The site on the ECF RNA polymerase sigma factor SigW posed a problem of mixed chemistry. Its helices presented aromatic and aliphatic side chains interspersed with acidic and basic ones, so a binder had to cover an oily surface without burying charges that lacked a partner.

Target sequence: MDREADGTSLSHADIELIVRQMKEGQSEQFRLLVNHYQVRLDIYCYHMLGNRQEAEDAVQEVLIKCYQHIGKYNRSISFTAWLYKIAYNHCINVLKKRSSWFKVLRLYRLQQLHTQFETDYNDVVGEMLGRLSSEERNLILLRAIDERSFDEIGQIIGCKAATARKKYERIKKKLKPLWSEMEGLIHEGL

The starting design was a 64-residue minibinder that met this surface with two helices: MFEKIREALEEAYEKFKKAYEKYKKLADSSPEMYRKYDEDEYFVRLSKVSKDGLNEIFDEIENA

Here is the predicted structure of the unmutated complex.
């Protein structure tokens, strides 16, 4: 009986039950939430921050905040939306602290020989997403990579689903010229 | 028309997957380090999911 081997896939109802059990003192249930969200948070934070080590640190901080503040969760929005608000706010704070520092790190990476495969992937994805504001990046990641509905995206960013859909369509129109420019600038092995 | 970007993403993913497979073979000879390479397996899946999601946006933009 191993069909539930991806037991990290929890329904909304399963998640809400686990959260209630944690509020009632069953703190050990937190591992089920970690197993369910960790990979998705890794993906989200990595693409928000553009740095593997910072993303790993952010996921740890987000999960710690989730554990510490789970008593404040009140179901006015889904738990997933509540968690991604924590993740977004944390990533924004990291980005604010790195303003000039981010430019220095980018220049440093561009000057180094890329000896690790992961660095090549980061460079491509970083160029694609680095031209977006943090708000635009958030919406793109939630919709395209995390596959969230516009209803849930609206809960995360604080707007109606129809507004979130309009924002997404506007971003796609912006992306076409930006990514077409990148397409024309890509250098293959000088 | 994002063919160069698509190719760059695919190349980067394949290089990452190959590097992971190499490290996994080394970890099989040293069981105490196996947990580290389990985490790298997550990143291989992460990069594939990300590549697939971005390619779908390319399709949406190209077909709009």
């Amino acid at each position: 009986m191993d069909r539930e081997a991806d037991g990290t896939s929890l329904s909304h109802a399963d998640i809400e039950l686990i959260v209630r059990q944690m509020k009632e003192g069953q703190s050990e249930q937190f591992r089920l939430l970690v197993n369910h969200y960790q990979v998705r948070l890794d993906i989200y934070c990595y693409h928000m921050l553009g740095n593997r080590q910072e993303a790993e640190d952010a996921v740890q901080e987000v999960l710690i905040k989730c554990y510490q503040h789970i008593g404040k969760y009140n179901r006015s929005i889904s738990f997933t939306a509540w968690l991604y608000k924590i993740a977004y706010n944390h990533c924004i704070n990291v980005l604010k602290k790195r303003s000039s520092w981010f430019k220095v790190l980018r220049l440093y990476r561009l000057q180094q020989l890329h000896t690790q495969f992961e660095t090549d992937y980061n460079d491509v994805v970083g160029e694609m997403l680095g031209r977006l504001s943090s708000e635009e990046r958030n919406l793109i990641l939630l919709r395209a990579i995390d596959e969230r509905s516009f209803d849930e995206i609206g809960q995360i960013i604080g707007c109606k689903a129809a507004t979130a859909r309009k924002k997404y369509e506007r971003i796609k129109k912006k992306l076409k010229p930006l990514w077409s420019e990148m397409e024309g600038l890509i250098h293959e092995g000088l | 028309m994002f063919e160069k970007i698509r190719e760059a993403l695919e190349e980067a993913y394949e290089k990452f997957k190959k590097a992971y497979e190499k490290y996994k073979k080394l970890a099989d000879s040293s069981p105490e380090m196996y947990r580290k390479y389990d985490e790298d397996e997550y990143f291989v899946r992460l990069s594939k999911v990300s590549k697939d999601g971005l390619n779908e946006i390319f399709d949406e933009i190209e077909n709009a």

All structures and binding effects described here came from computation, not from measurement. Each candidate was made from the best design so far, termed the template, and ranked against it. Mutated positions always belonged to the binder.

The first candidate carried F2->H, in the loop before the first helix, where the phenylalanine had rested against target W179 and S180. It ranked lower than the template. No reliable bound arrangement was obtained, so the histidine's contacts could not be read, although a smaller, more polar ring may have been a poorer partner for tryptophan.

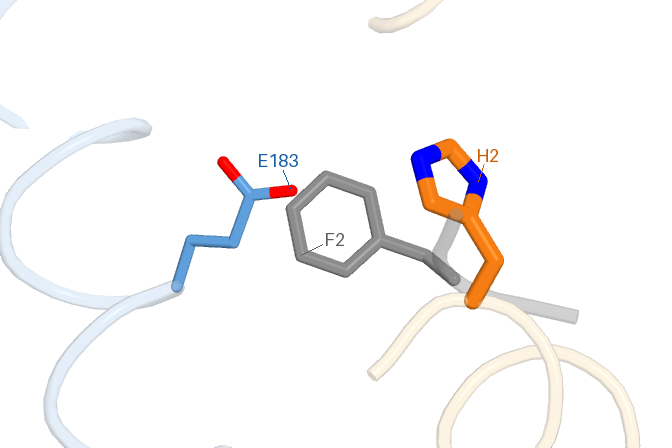
F2->H near target E183, with the old binder laid onto the new pose, the old side chain in gray, the new one in orange and the target in blue. Each close-up shows one of several predicted models, with close polar atoms joined by dashes; the text counts only contacts that most of the models share.

I5->Y was combined with L46->Y. In the first helix, I5 had nestled among target M128, W179, M182, E183 and I186, with a backbone hydrogen bond to E183, while L46 in the second helix had touched target I43. Predicted binding was reduced. The binder's placement was uncertain, and either bulky tyrosine could have crowded a space suited to an aliphatic side chain.

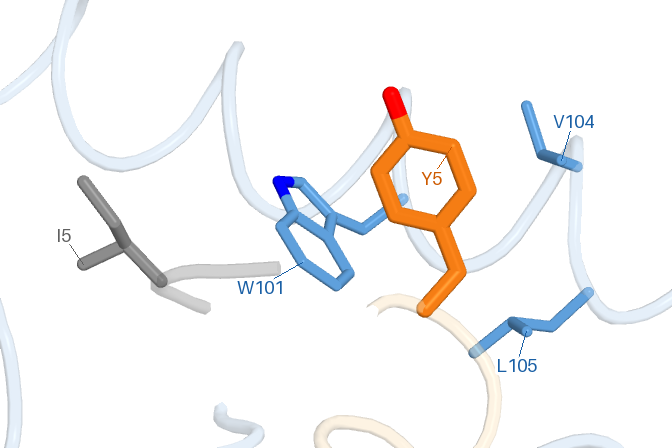
I5->Y with target W101, V104 and L105, the old binder overlaid on the new pose.

Another candidate joined F2->M, E7->D and L46->G. F2 had contacted target W179 and S180, and L46 target I43, whereas E7 in the first helix had no steady partner. This combination ranked worse and gave no dependable pose. Glycine removes a side chain and tends to loosen helices, which made it a plausible but unisolated cause.

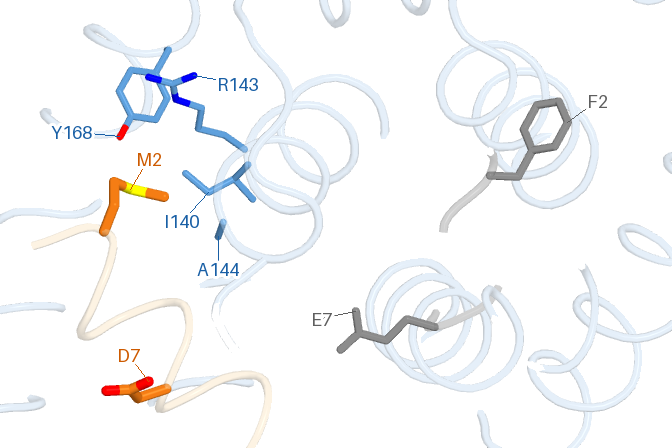
F2->M and E7->D with target I140, R143, A144 and Y168, the old binder overlaid on the new pose.

K15->W replaced a first-helix lysine that had lain against target F117 and formed a salt bridge with target D120. The mutation reduced predicted binding. The tryptophan could not be located with confidence, but giving up a charge pair for a rigid, neutral ring offered a likely explanation.

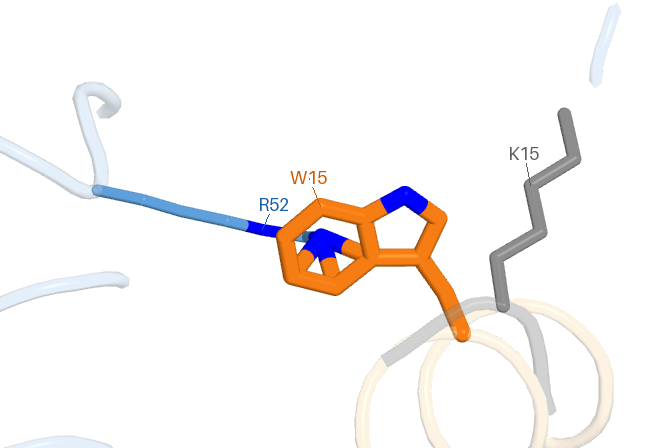
K15->W with target R52, the old binder overlaid on the new pose.

At the adjacent position, F16->L exchanged a ring that had also touched target F117. The candidate ranked lower, and its binding geometry remained unresolved. Since leucine is also hydrophobic, the size or flat face of phenylalanine may have mattered.

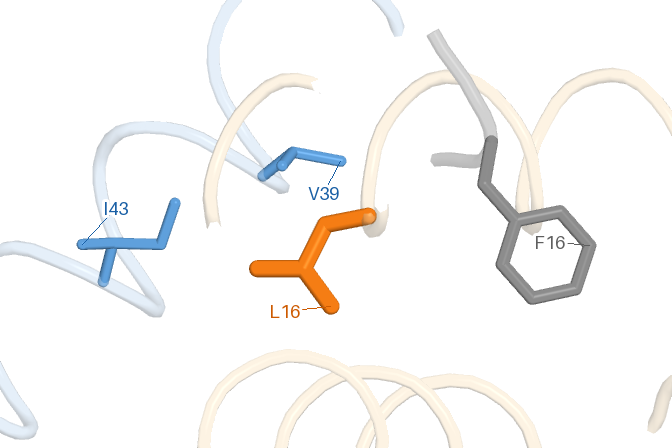
F16->L with target V39 and I43, the old binder overlaid on the new pose.

I5->N altered only the isoleucine surrounded by target M128, W179, M182, E183 and I186. Predicted binding was reduced, with no trustworthy complex to inspect. Asparagine is similar in size but costly to bury without hydrogen-bond partners. A preference for a compact, nonpolar side chain would fit both this result and the earlier tyrosine candidate.

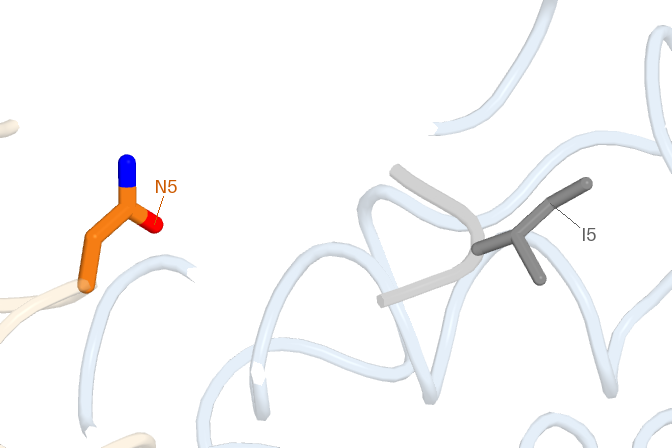
I5->N, with the old binder overlaid on the new pose and no target residue near enough to draw.

F2->G and F43->Y were tested together. The loop phenylalanine had leaned on target W179 and S180, and F43 in the second helix on target R52. The pair ranked worse. No firm contacts could be assigned, and while losing the ring at position 2 may have been enough, an effect of the added hydroxyl could not be excluded.

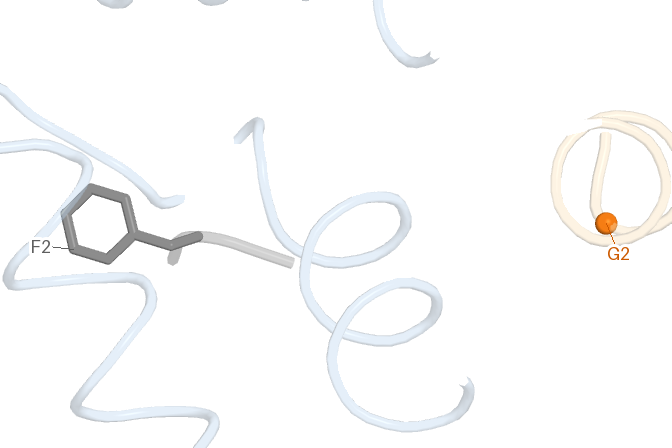
F2->G, with the old binder overlaid on the new pose and no target residue near enough to draw.

In the second helix, L54->G and I57->Y changed a leucine that had touched target M128 and an isoleucine set against target I140, A144 and W179. This candidate ranked lower and could not be placed reliably. Lost packing at position 54, crowding at 57, or both might have been responsible.

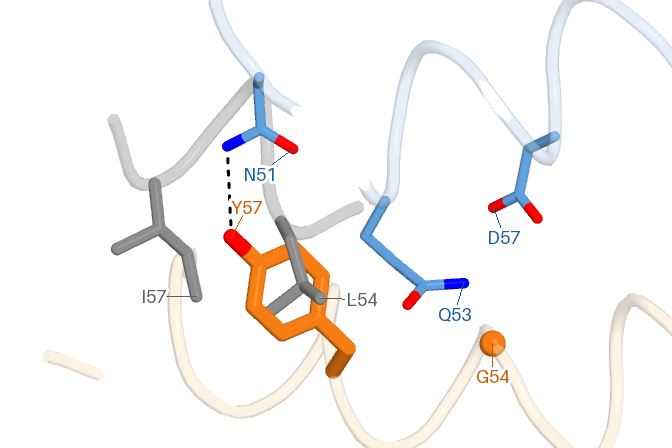
I57->Y and L54->G with target N51, Q53 and D57, the old binder overlaid on the new pose.

K15->W was then paired with V49->M. The lysine had engaged target F117 and D120, and the second-helix valine had met target I43. Predicted binding was reduced, and the pose was uncertain. Because K15->W had ranked lower alone, the result said little about methionine beyond its failure to compensate.

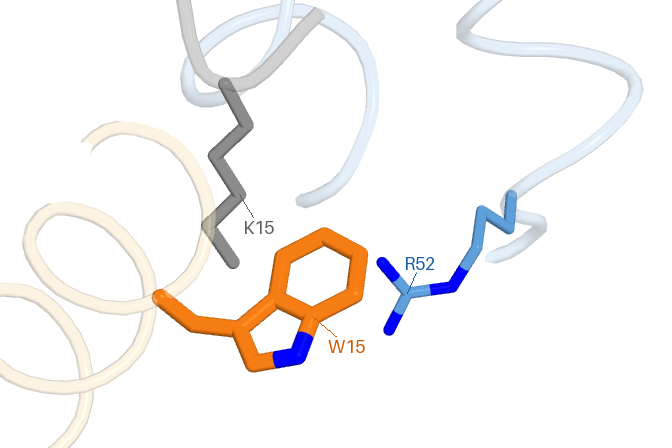
K15->W beside target R52, the old binder overlaid on the new pose.

F2->W, K15->S and E60->W came as a set. F2 had adjoined target W179 and S180, and K15 target F117 and D120. Late in the second helix, E60 had hydrogen-bonded to target Y168 and lain against target K172 in a salt bridge. The set ranked worse, leaving the starting design as the template. Its contacts were unresolved, but removing charged partners from both helices was a possible cost.

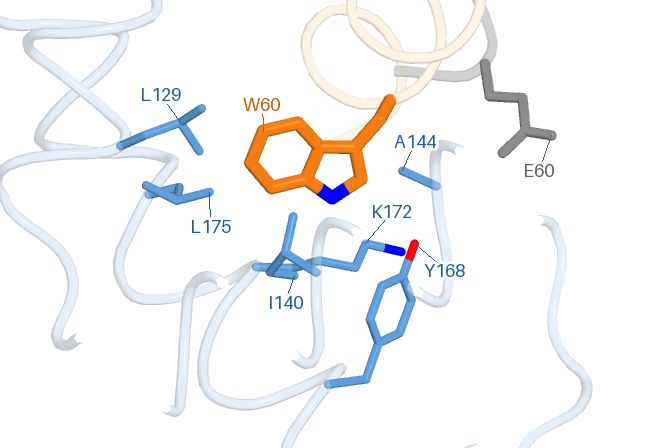
E60->W with target L129, I140, A144, Y168, K172 and L175, the old binder overlaid on the new pose.

I57->L substituted an isomer for the isoleucine facing target I140, A144 and W179. Predicted binding was greatly improved, and the candidate became the template. Leucine kept those contacts and also reached target K172. Elsewhere, binder D38 and E39 formed salt bridges with target R52 and binder Y42 met target Y46, while binder E60 lost its packing against K172. Moving the side-chain branch away from the backbone probably favored the helix and let it seat better, which could account for the distant gains.

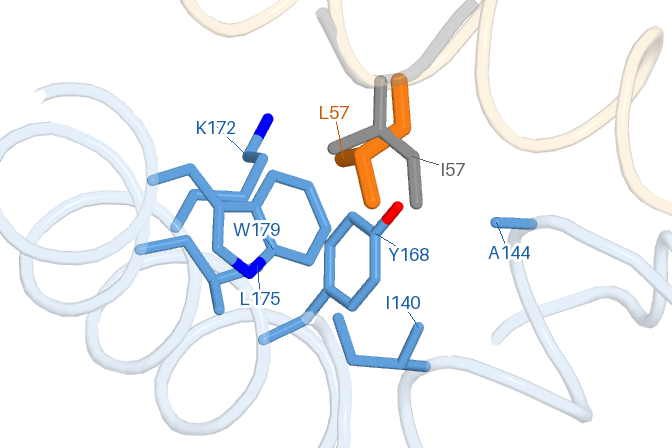
I57->L among target I140, A144, Y168, K172, L175 and W179.

V44->L and S50->T were introduced into the second helix of this template, in which V44 had no consistent target contact and S50 hydrogen-bonded to target Y121. The candidate ranked higher, and both mutations were carried forward. L44 still lacked a steady partner, whereas T50 hydrogen-bonded to and pressed against both target H47 and Y121. Keeping a hydroxyl while adding a methyl group seemed to suit these polar rings, although neither mutation was tested alone.

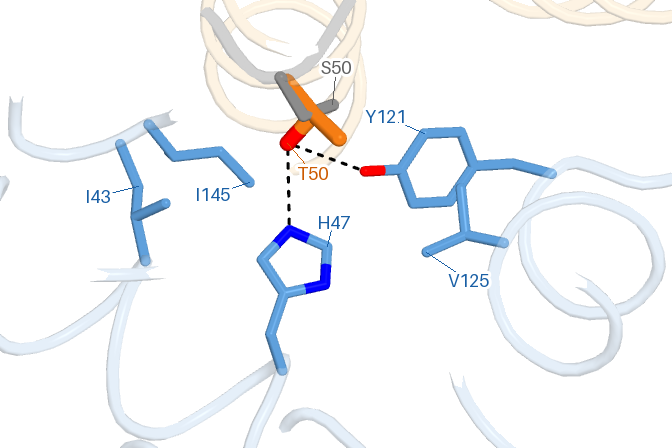
S50->T among target I43, H47, Y121, V125 and I145.

K4->I changed a lysine early in the first helix that had lain along target E183 and I186, its backbone hydrogen-bonded to E183. Predicted binding was essentially unchanged, and the template was retained. Isoleucine preserved these contacts and added target H187. Binder F2 traded target S180 for E183, binder A19 reached target F117, and binder E39 approached the like charge of target E118. Small gains and costs may have cancelled.

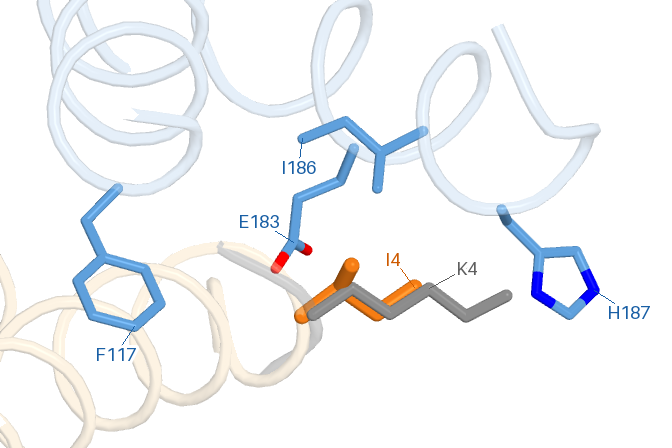
K4->I with target F117, E183, I186 and H187.

A12->V, D40->A and F58->M spanned both helices. A12 had touched target Y121, D40 had no regular partner, and F58 had rested on target M128 and W179. Together they improved predicted binding, and all entered the template. V12 now lay against target D120, A40 met target F117, and M58 kept the partners of the phenylalanine. Binder K15 settled against target D120 and recovered its salt bridge, and binder A19 contacted F117. A more nonpolar surface around F117 may have helped, as may the flexibility of methionine, but the contributions were not separable.

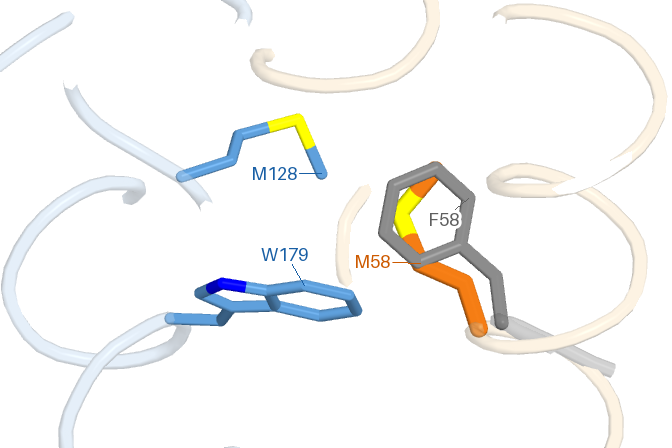
F58->M with target M128 and W179.

The next candidate contained K15->M, Y42->K and E60->F. K15 had paired with target D120, and E60 with target Y168 and K172. Y42, in the second helix, had hydrogen-bonded to target D42 and fitted against target D42, Y46 and R52. The candidate ranked far worse and yielded no credible pose. Likely costs included the removal of salt bridges and a new positive charge near target R52, though no single mutation could be blamed.

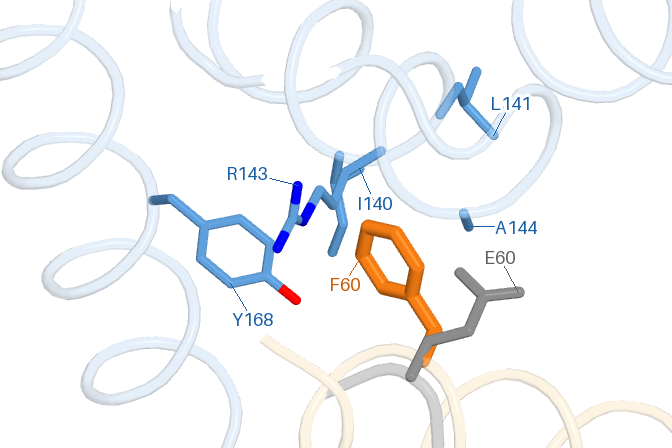
E60->F with target I140, L141, R143, A144 and Y168, the old binder overlaid on the new pose.

K4->L, R45->Y and V49->D followed. K4 had contacted target E183, I186 and H187, while on the second helix R45 had touched target V39 and V49 target I43. The ranking was about level, so the mutations were not kept. L4 retained the backbone hydrogen bond and packing and added target L190, Y45 shifted to target R3, and D49 only grazed target R40 and I43. These positions may have been tolerant, or added packing may have offset the loss at position 49.

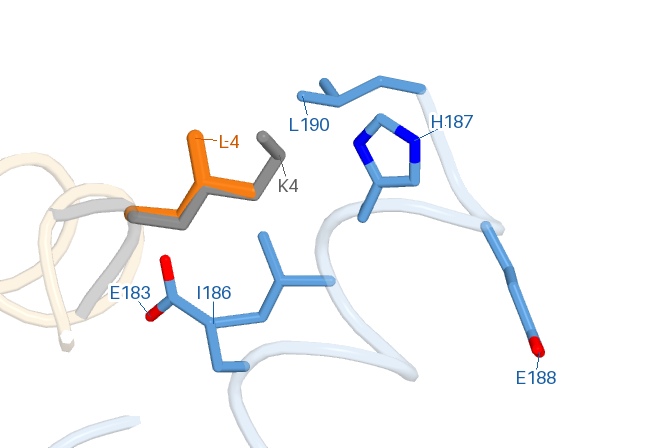
K4->L with target E183, I186, H187, E188 and L190.

L44->E was combined with E60->P. In the current template, L44 had touched target M1, and E60 had held its hydrogen bond to target Y168 and salt bridge to target K172. Predicted binding was sharply reduced, and the binder's position was indeterminate. Proline could make neither side-chain bond and probably distorted the helix, although the new charge at position 44 may also have contributed.

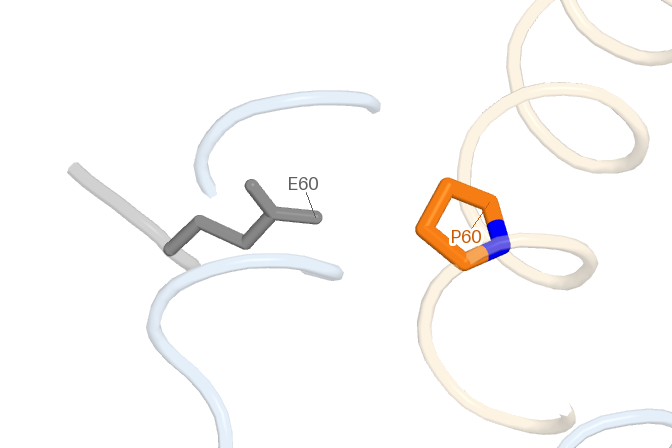
E60->P, with the old binder overlaid on the new pose and no target residue near enough to draw.

The best design overall carried A12->V, D40->A, V44->L, S50->T, I57->L and F58->M. It ranked far higher than the starting design, and its interface was predicted with confidence.

Final sequence: MFEKIREALEEVYEKFKKAYEKYKKLADSSPEMYRKYDEAEYFLRLSKVTKDGLNELMDEIENA

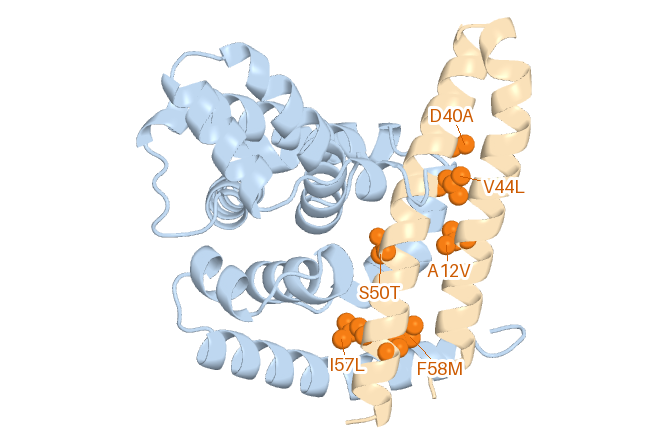
The whole final complex, with the target in pale blue, the binder in pale orange and side chains that differ from the start as orange spheres.

Taken together, the predictions favored a hydrophobic binder face over target M128, W179 and their neighbors, supplied by F2, I5, L9, L54, L57, M58 and I61. Single mutations gave the clearest preferences: leucine over isoleucine at 57, a nonpolar side chain at 5, phenylalanine at 2 and 16, and lysine at 15 opposite target D120. Combined mutations gave less direct support for threonine at 50 between target H47 and Y121, a small nonpolar residue at 40 beside target F117, tyrosine at 42, and glutamate at 60 facing target Y168 and K172. Acidic residues at binder positions 38 and 39 complemented target R52 in the modelled complex, while position 4, which hydrogen-bonded through its backbone, accepted several side chains. The predictions disfavored candidates that put glycine or proline into the contacting helix, replaced aliphatic residues at 5, 46 or 57 with tyrosine, or gave up the charges at 15 and 60.